Client: The target is the disulfide bond formation protein from Brevibacillus choshinensis: SSQDSKIVYVFSDSCGYCQTFRPTLETVLQEYPQTSVERLDIREERDLKEALRLGAEATPTIFVVRDGTVMDKLEGDVAEAVLRSFFQKKS

The starting nanobody, numbered sequentially along its chain, is: EVQLVESGGGLVQPGRSLTLSCAASGFGVSLGRMGWYRQAPGKQRELVAAIKRGSTDYADSVKGRFTISRDNAKNSIYLQMNSLRPEDTALYYCALDFRLSSGPITITETYWGQGTQVTVSS

Folding the sequences together gives this model.
Amino acid sequence: SSQDSKIVYVFSDSCGYCQTFRPTLETVLQEYPQTSVERLDIREERDLKEALRLGAEATPTIFVVRDGTVMDKLEGDVAEAVLRSFFQKKS
Amino acid sequence: EVQLVESGGGLVQPGRSLTLSCAASGFGVSLGRMGWYRQAPGKQRELVAAIKRGSTDYADSVKGRFTISRDNAKNSIYLQMNSLRPEDTALYYCALDFRLSSGPITITETYWGQGTQVTVSS
């Protein structure tokens, strides 16, 4: 099941799309309180290197990661409905 | 550490085939743009073939003769080279490109292997 998976959120506070996306993400995450989210701020060198290792190509990006392997990816400042659909498929 | 290790080069006669391999570590081959480049004596390094997700791209000079492929389980890419010609003689490099866009900033990195020599002569 998806209990072994984690969500990795790749972002930057300097990115306008991320600023717009943040309330969307926070709203959807309230509906999934059991979901653990690791946050990677690409302005921090360690986080940037991990984001690149996972295959991030833009911010914001959300990954589903299981045992170090990317299982799914959602790129961009997507609409709330798209984000909900992504989380429903994960769970 | 991202590392790319090429193998499979050699000396072959015109018309024959070779398969080049590039084993990657420290990065999943499905996650970026990977490709084969070559550099012949006295020439600039040129793209031969690239693969990203389900898309492939080839130099005009190799279309129909060369095929790039990816094996995610072995974390490797390959170049099948058929109908080799003397003008295919070159040092062949495996490369991994990735690019991240974040607002006004674009970050790019390219990793190169050491190269494997292909020589096509009678």

Consultant: Every structure and binding outcome here is a computed prediction rather than a measurement.

Client: Do the first round's CDR3 edits, S101L, P104G and T110N, make the binder weaker or stronger?

Consultant: Weaker, by prediction. Neither version settles convincingly onto the target, so contacts cannot explain the difference. The starting design remains the incumbent.

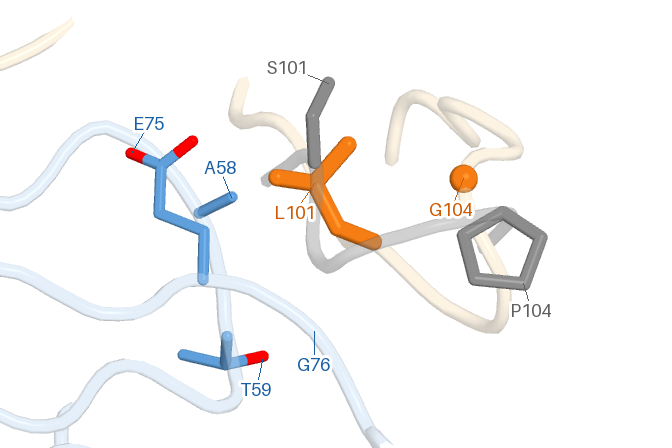
S101L and P104G near target Ala58, Thr59 and Glu75, with old side chains gray, new ones orange and target residues blue. These views use one predicted model apiece and draw its polar contacts as dashes; only those that persist from model to model count as bonds in the text.

Client: What consequence do F98K, L100K and I107Y have for binding?

Consultant: Predicted binding becomes weaker, so the incumbent stays. Two hydrophobic CDR3 side chains become charged and another becomes aromatic, but with no reliable placement before or after, the cause is unclear.

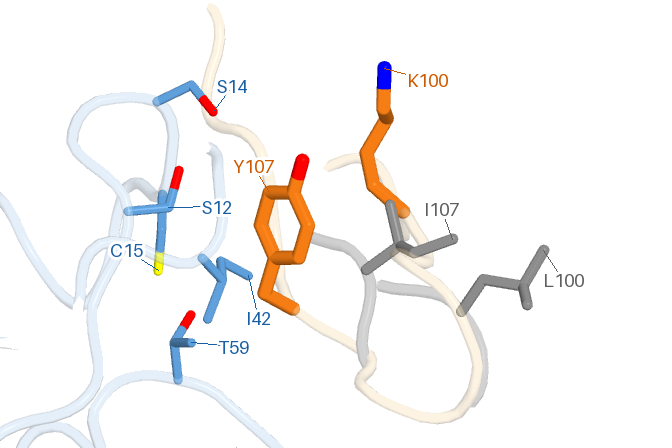
L100K and I107Y with target Cys15, Ile42 and Thr59.

Client: Tell me what S101L, I105E and E109R do to affinity.

Consultant: They raise predicted affinity, and this design becomes the incumbent. CDR3 now docks in a credible way. Binder Leu101 forms backbone-to-backbone hydrogen bonds with target Glu57 and Thr59 and rests against Ala58 in the same loop. Binder Arg109 makes a salt bridge with Glu45 and touches Leu52, both helical target residues, while binder Glu105 has no lasting partner. Arginine plausibly suits that acidic neighbor better than glutamate does, but no single edit can take the credit.

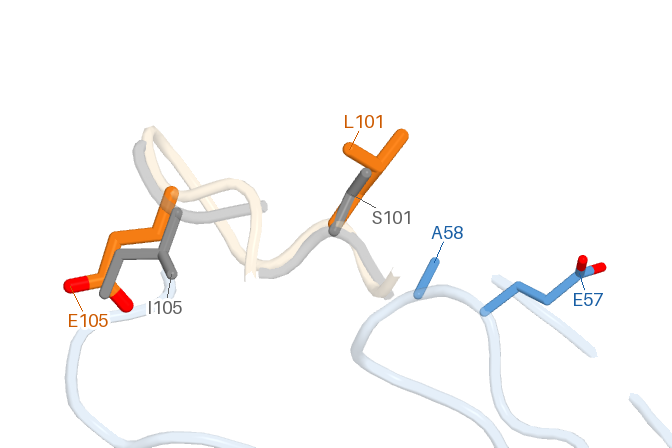
S101L and I105E with target Glu57 and Ala58.

Client: After L100I, L101R and R109I, how well does it bind?

Consultant: Less well, the prediction suggests, so the edits are dropped. Binder Ile100 trades target Leu52 for Ile42. Binder Arg101 keeps the backbone bonds and adds a salt bridge to target Glu75, while binder Ile109 still touches target Leu52 but cannot pair with Glu45. Binder Lys52, in CDR2, also loses its bridge to target Glu57. The lost pairings may outweigh the new one.

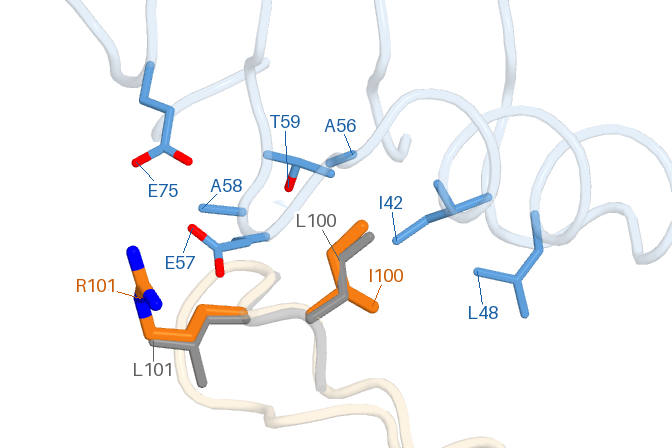
L100I and L101R with target Ile42, Glu57, Thr59 and Glu75.

Client: Might you tell me whether L100I alone makes it stronger or weaker?

Consultant: Neither; predicted binding is about equivalent. Like leucine, the isoleucine lies against target Leu52, Ala56, Glu57 and Ala58, and it also reaches Ile42. Losing the salt bridge from binder Lys52 may offset the added contact. The incumbent keeps Leu100.

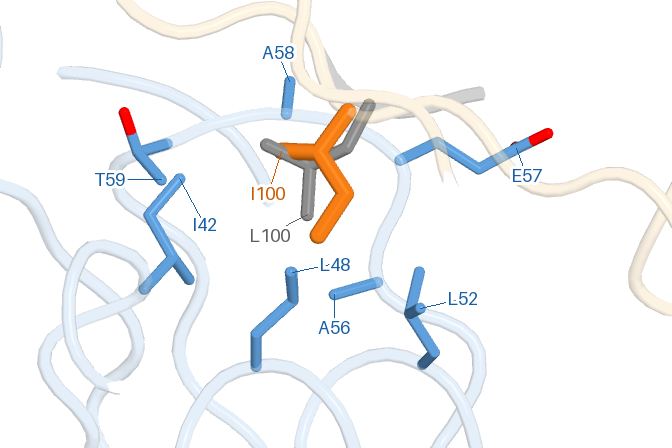
L100I with target Ile42, Leu52 and Ala56 through Thr59.

Client: What does G28F, in CDR1, mean for binding?

Consultant: Modelled binding becomes slightly stronger, and Phe28 joins the incumbent. Neither residue touches the target consistently, so contacts do not explain the gain. Replacing a flexible glycine might influence the loop's shape.

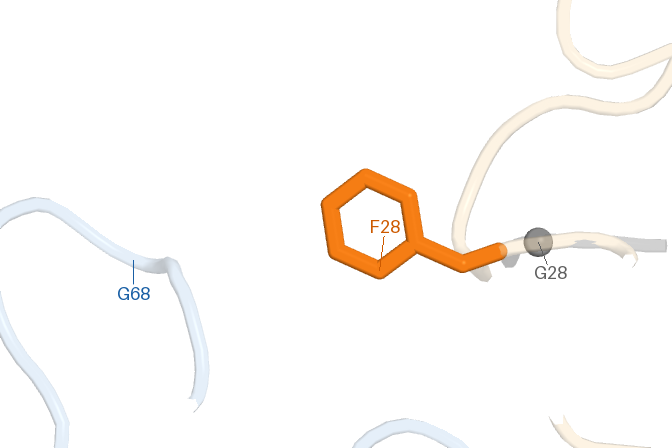
G28F with target Gly68.

Client: Tell me how F27D, next door, affects affinity.

Consultant: It lowers predicted affinity sharply and is discarded. Binder Phe27 leans against target Arg53, whereas with aspartate the nanobody has no dependable placement. An acid might seem a natural partner for arginine, but the aromatic ring may matter more, either for contact or for supporting CDR1.

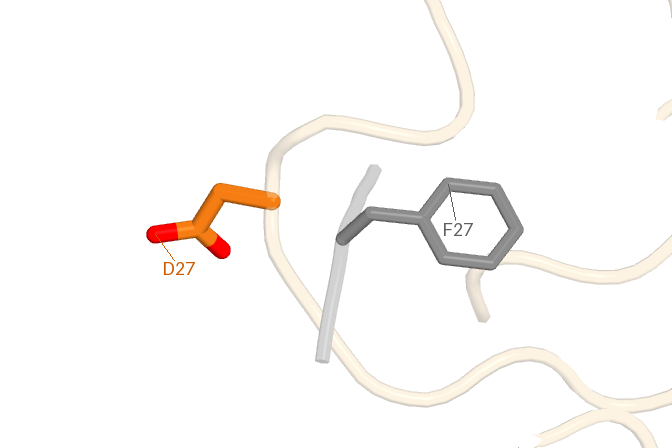
F27D in the binder's CDR1.

Client: After L100R, how well does it bind?

Consultant: Far less well, by prediction, so Leu100 stays. That leucine fits against target Leu52 and the loop from Ala56 to Ala58; with arginine, the docking becomes uncertain. Despite target Glu57 nearby, this largely nonpolar patch probably accommodates a long, charged side chain poorly.

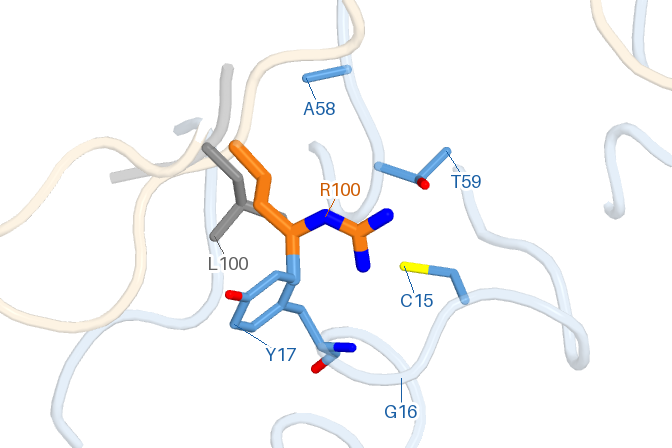
L100R with target Cys15, Tyr17, Ala58 and Thr59.

Client: Is the binder weaker or stronger with S102F?

Consultant: Much weaker, as computed, and the incumbent holds. Binder Ser102, in CDR3, sits against target Thr59 and hydrogen-bonds to it. Phenylalanine removes the hydroxyl and adds bulk, either of which could explain why no trustworthy arrangement remains.

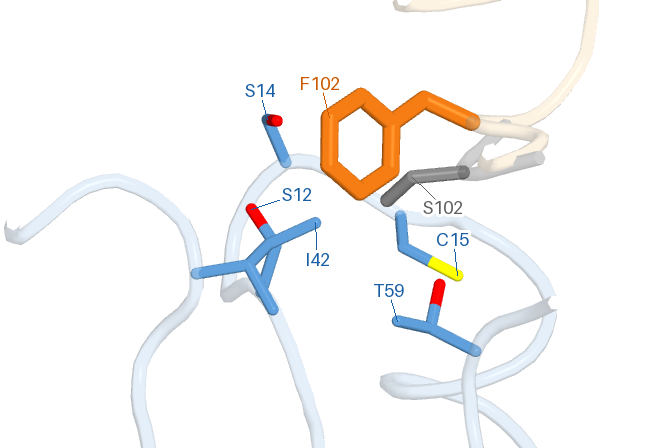
S102F with target Ser12, Cys15, Ile42 and Thr59.

Client: What follows from a round combining G26Y, L31Q and R109N?

Consultant: Predicted binding becomes far weaker, so none is kept. In the incumbent's CDR1, Gly26 only grazes target Arg53 and Leu31 covers target Gly55, while its CDR3 Arg109 pairs with target Glu45. The variant has no clear docking position. Losing nonpolar contact and a salt bridge could both matter, but the effects cannot be separated.

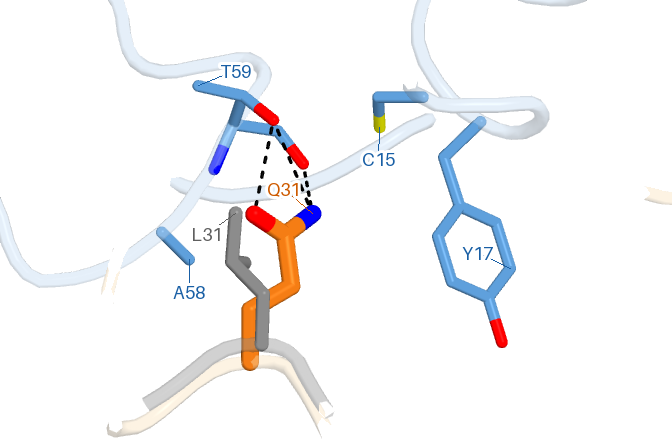
L31Q with target Cys15, Tyr17, Ala58 and Thr59.

Client: Tell me what L31V does to affinity.

Consultant: It lowers expected affinity slightly, so Leu31 stays. Valine still meets target Gly55, but target Arg53 loses binder Phe27 and pairs with binder Glu1, which also comes near the like-charged target Glu50. The shorter side chain may subtly shift how CDR1 sits.

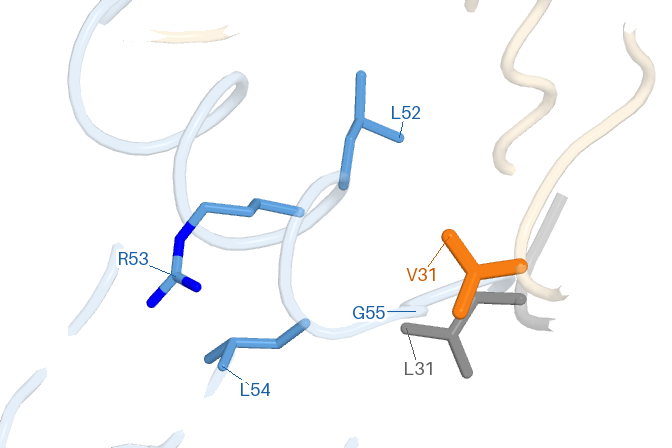
L31V with target Leu52 through Gly55.

Client: With L101F, how well does it bind?

Consultant: About as well as before, by prediction, and the incumbent keeps Leu101. Both residues make the same backbone hydrogen bonds to target Glu57 and Thr59. Those bonds need no particular side chain, which probably explains the tolerance.

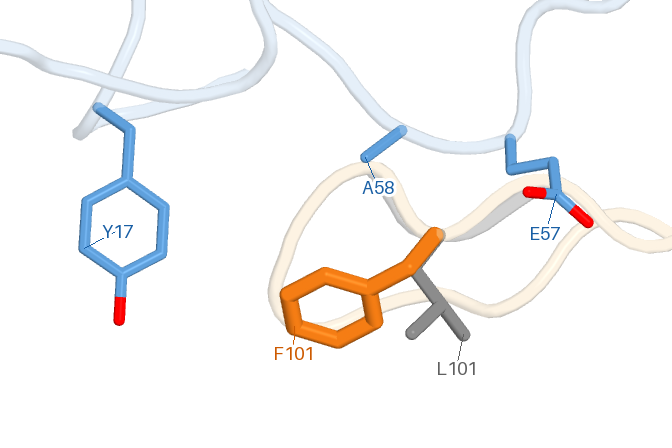
L101F with target Tyr17, Glu57 and Ala58.

Client: I wonder whether F98V strengthens or weakens the binder.

Consultant: It weakens predicted binding, so Phe98 stays in CDR3. Both side chains touch target Leu52, and binder Phe27 and Leu100 even gain contacts, so the pattern of partners does not explain the decline. A broad ring may simply cover that leucine better than valine can.

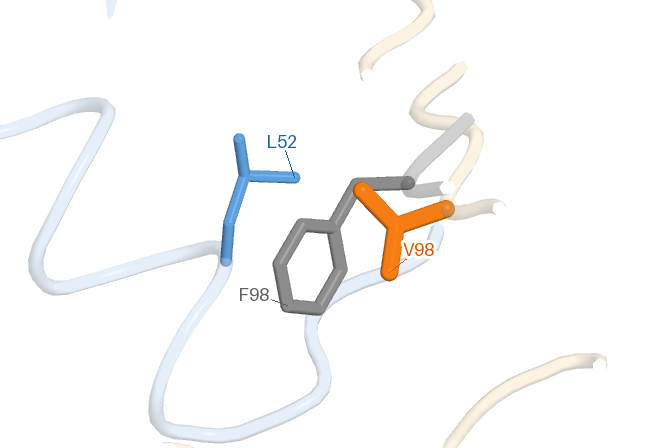
F98V with target Leu52.

Client: What consequence does L100I have on the present incumbent?

Consultant: Computed binding becomes far weaker, and the edit is rejected. Leucine contacts target Leu52 and Ala56 through Ala58, but the isoleucine version cannot be placed reliably. The same edit is roughly neutral in the earlier round, where the only difference is glycine at binder position 28. This may reflect coupling between loops or variability in the prediction; the contacts do not settle it.

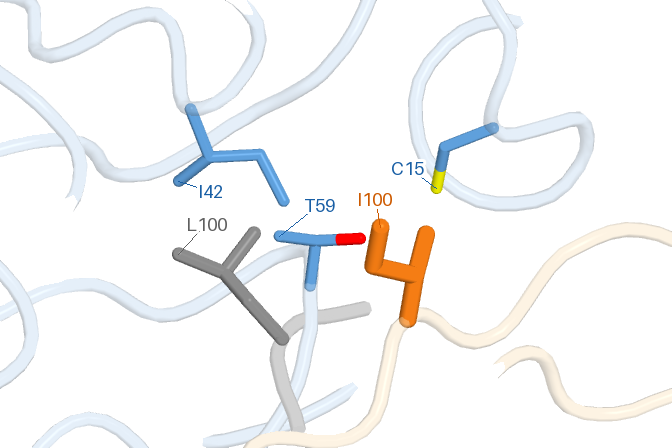
L100I with target Cys15, Ile42 and Thr59.

Client: Tell me what G32Q, in CDR1, does to affinity.

Consultant: It raises predicted affinity greatly, and Gln32 enters the incumbent. Glycine has no stable contact here, whereas glutamine hydrogen-bonds to the backbone of target Leu52. Binder Phe27 moves from target Arg53 to that leucine, which binder Leu96 also meets as Leu100 leaves it. Binder Phe98 additionally reaches target Leu48. The amide plausibly anchors CDR1 and helps these hydrophobic residues gather around the helix.

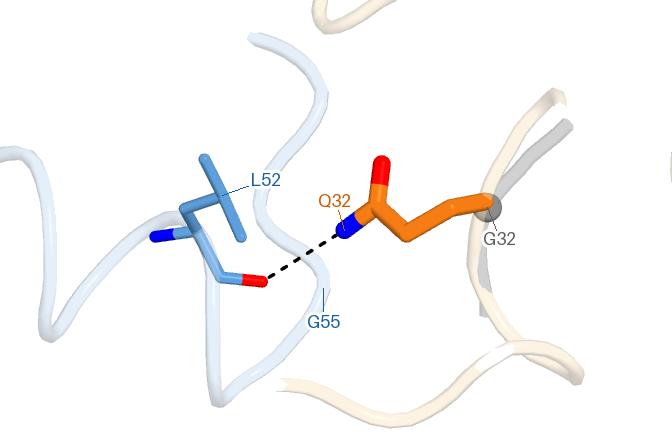
G32Q with target Leu52 and Gly55.

Client: Which design is best overall?

Consultant: The one carrying G28F, G32Q, S101L, I105E and E109R: EVQLVESGGGLVQPGRSLTLSCAASGFFVSLQRMGWYRQAPGKQRELVAAIKRGSTDYADSVKGRFTISRDNAKNSIYLQMNSLRPEDTALYYCALDFRLLSGPETITRTYWGQGTQVTVSS

It is predicted to bind far better than the starting design, with moderate confidence in its interface.

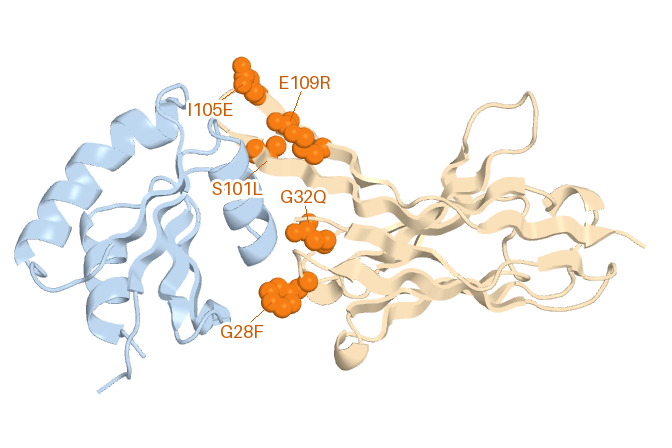
The final complex, with the target pale blue, the binder pale orange and side chains that differ from the start as orange spheres.

Client: What does this target want from a binder?

Consultant: The predictions favor hydrophobic cover over target Leu48 and Leu52, supplied by binder Phe27, Leu96, Phe98, Ile107 and Tyr111. Around it they favor polar anchors: binder Gln32 reaching the backbone of target Leu52, and positive charges at binder Arg109 and Lys52 facing target Glu45 and Glu57.

Along the target loop from Gly55 to Thr59, they favor leucines at binder positions 31 and 100, backbone pairing at 101 with either leucine or phenylalanine, and a small, hydrogen-bonding serine at 102. They disfavor aspartate at binder position 27, arginine at 100, a bulky ring at 102, and valine at 98 or, mildly, 31. Even isoleucine at 100 is risky, so an edit tolerated in one design needs checking again in the next.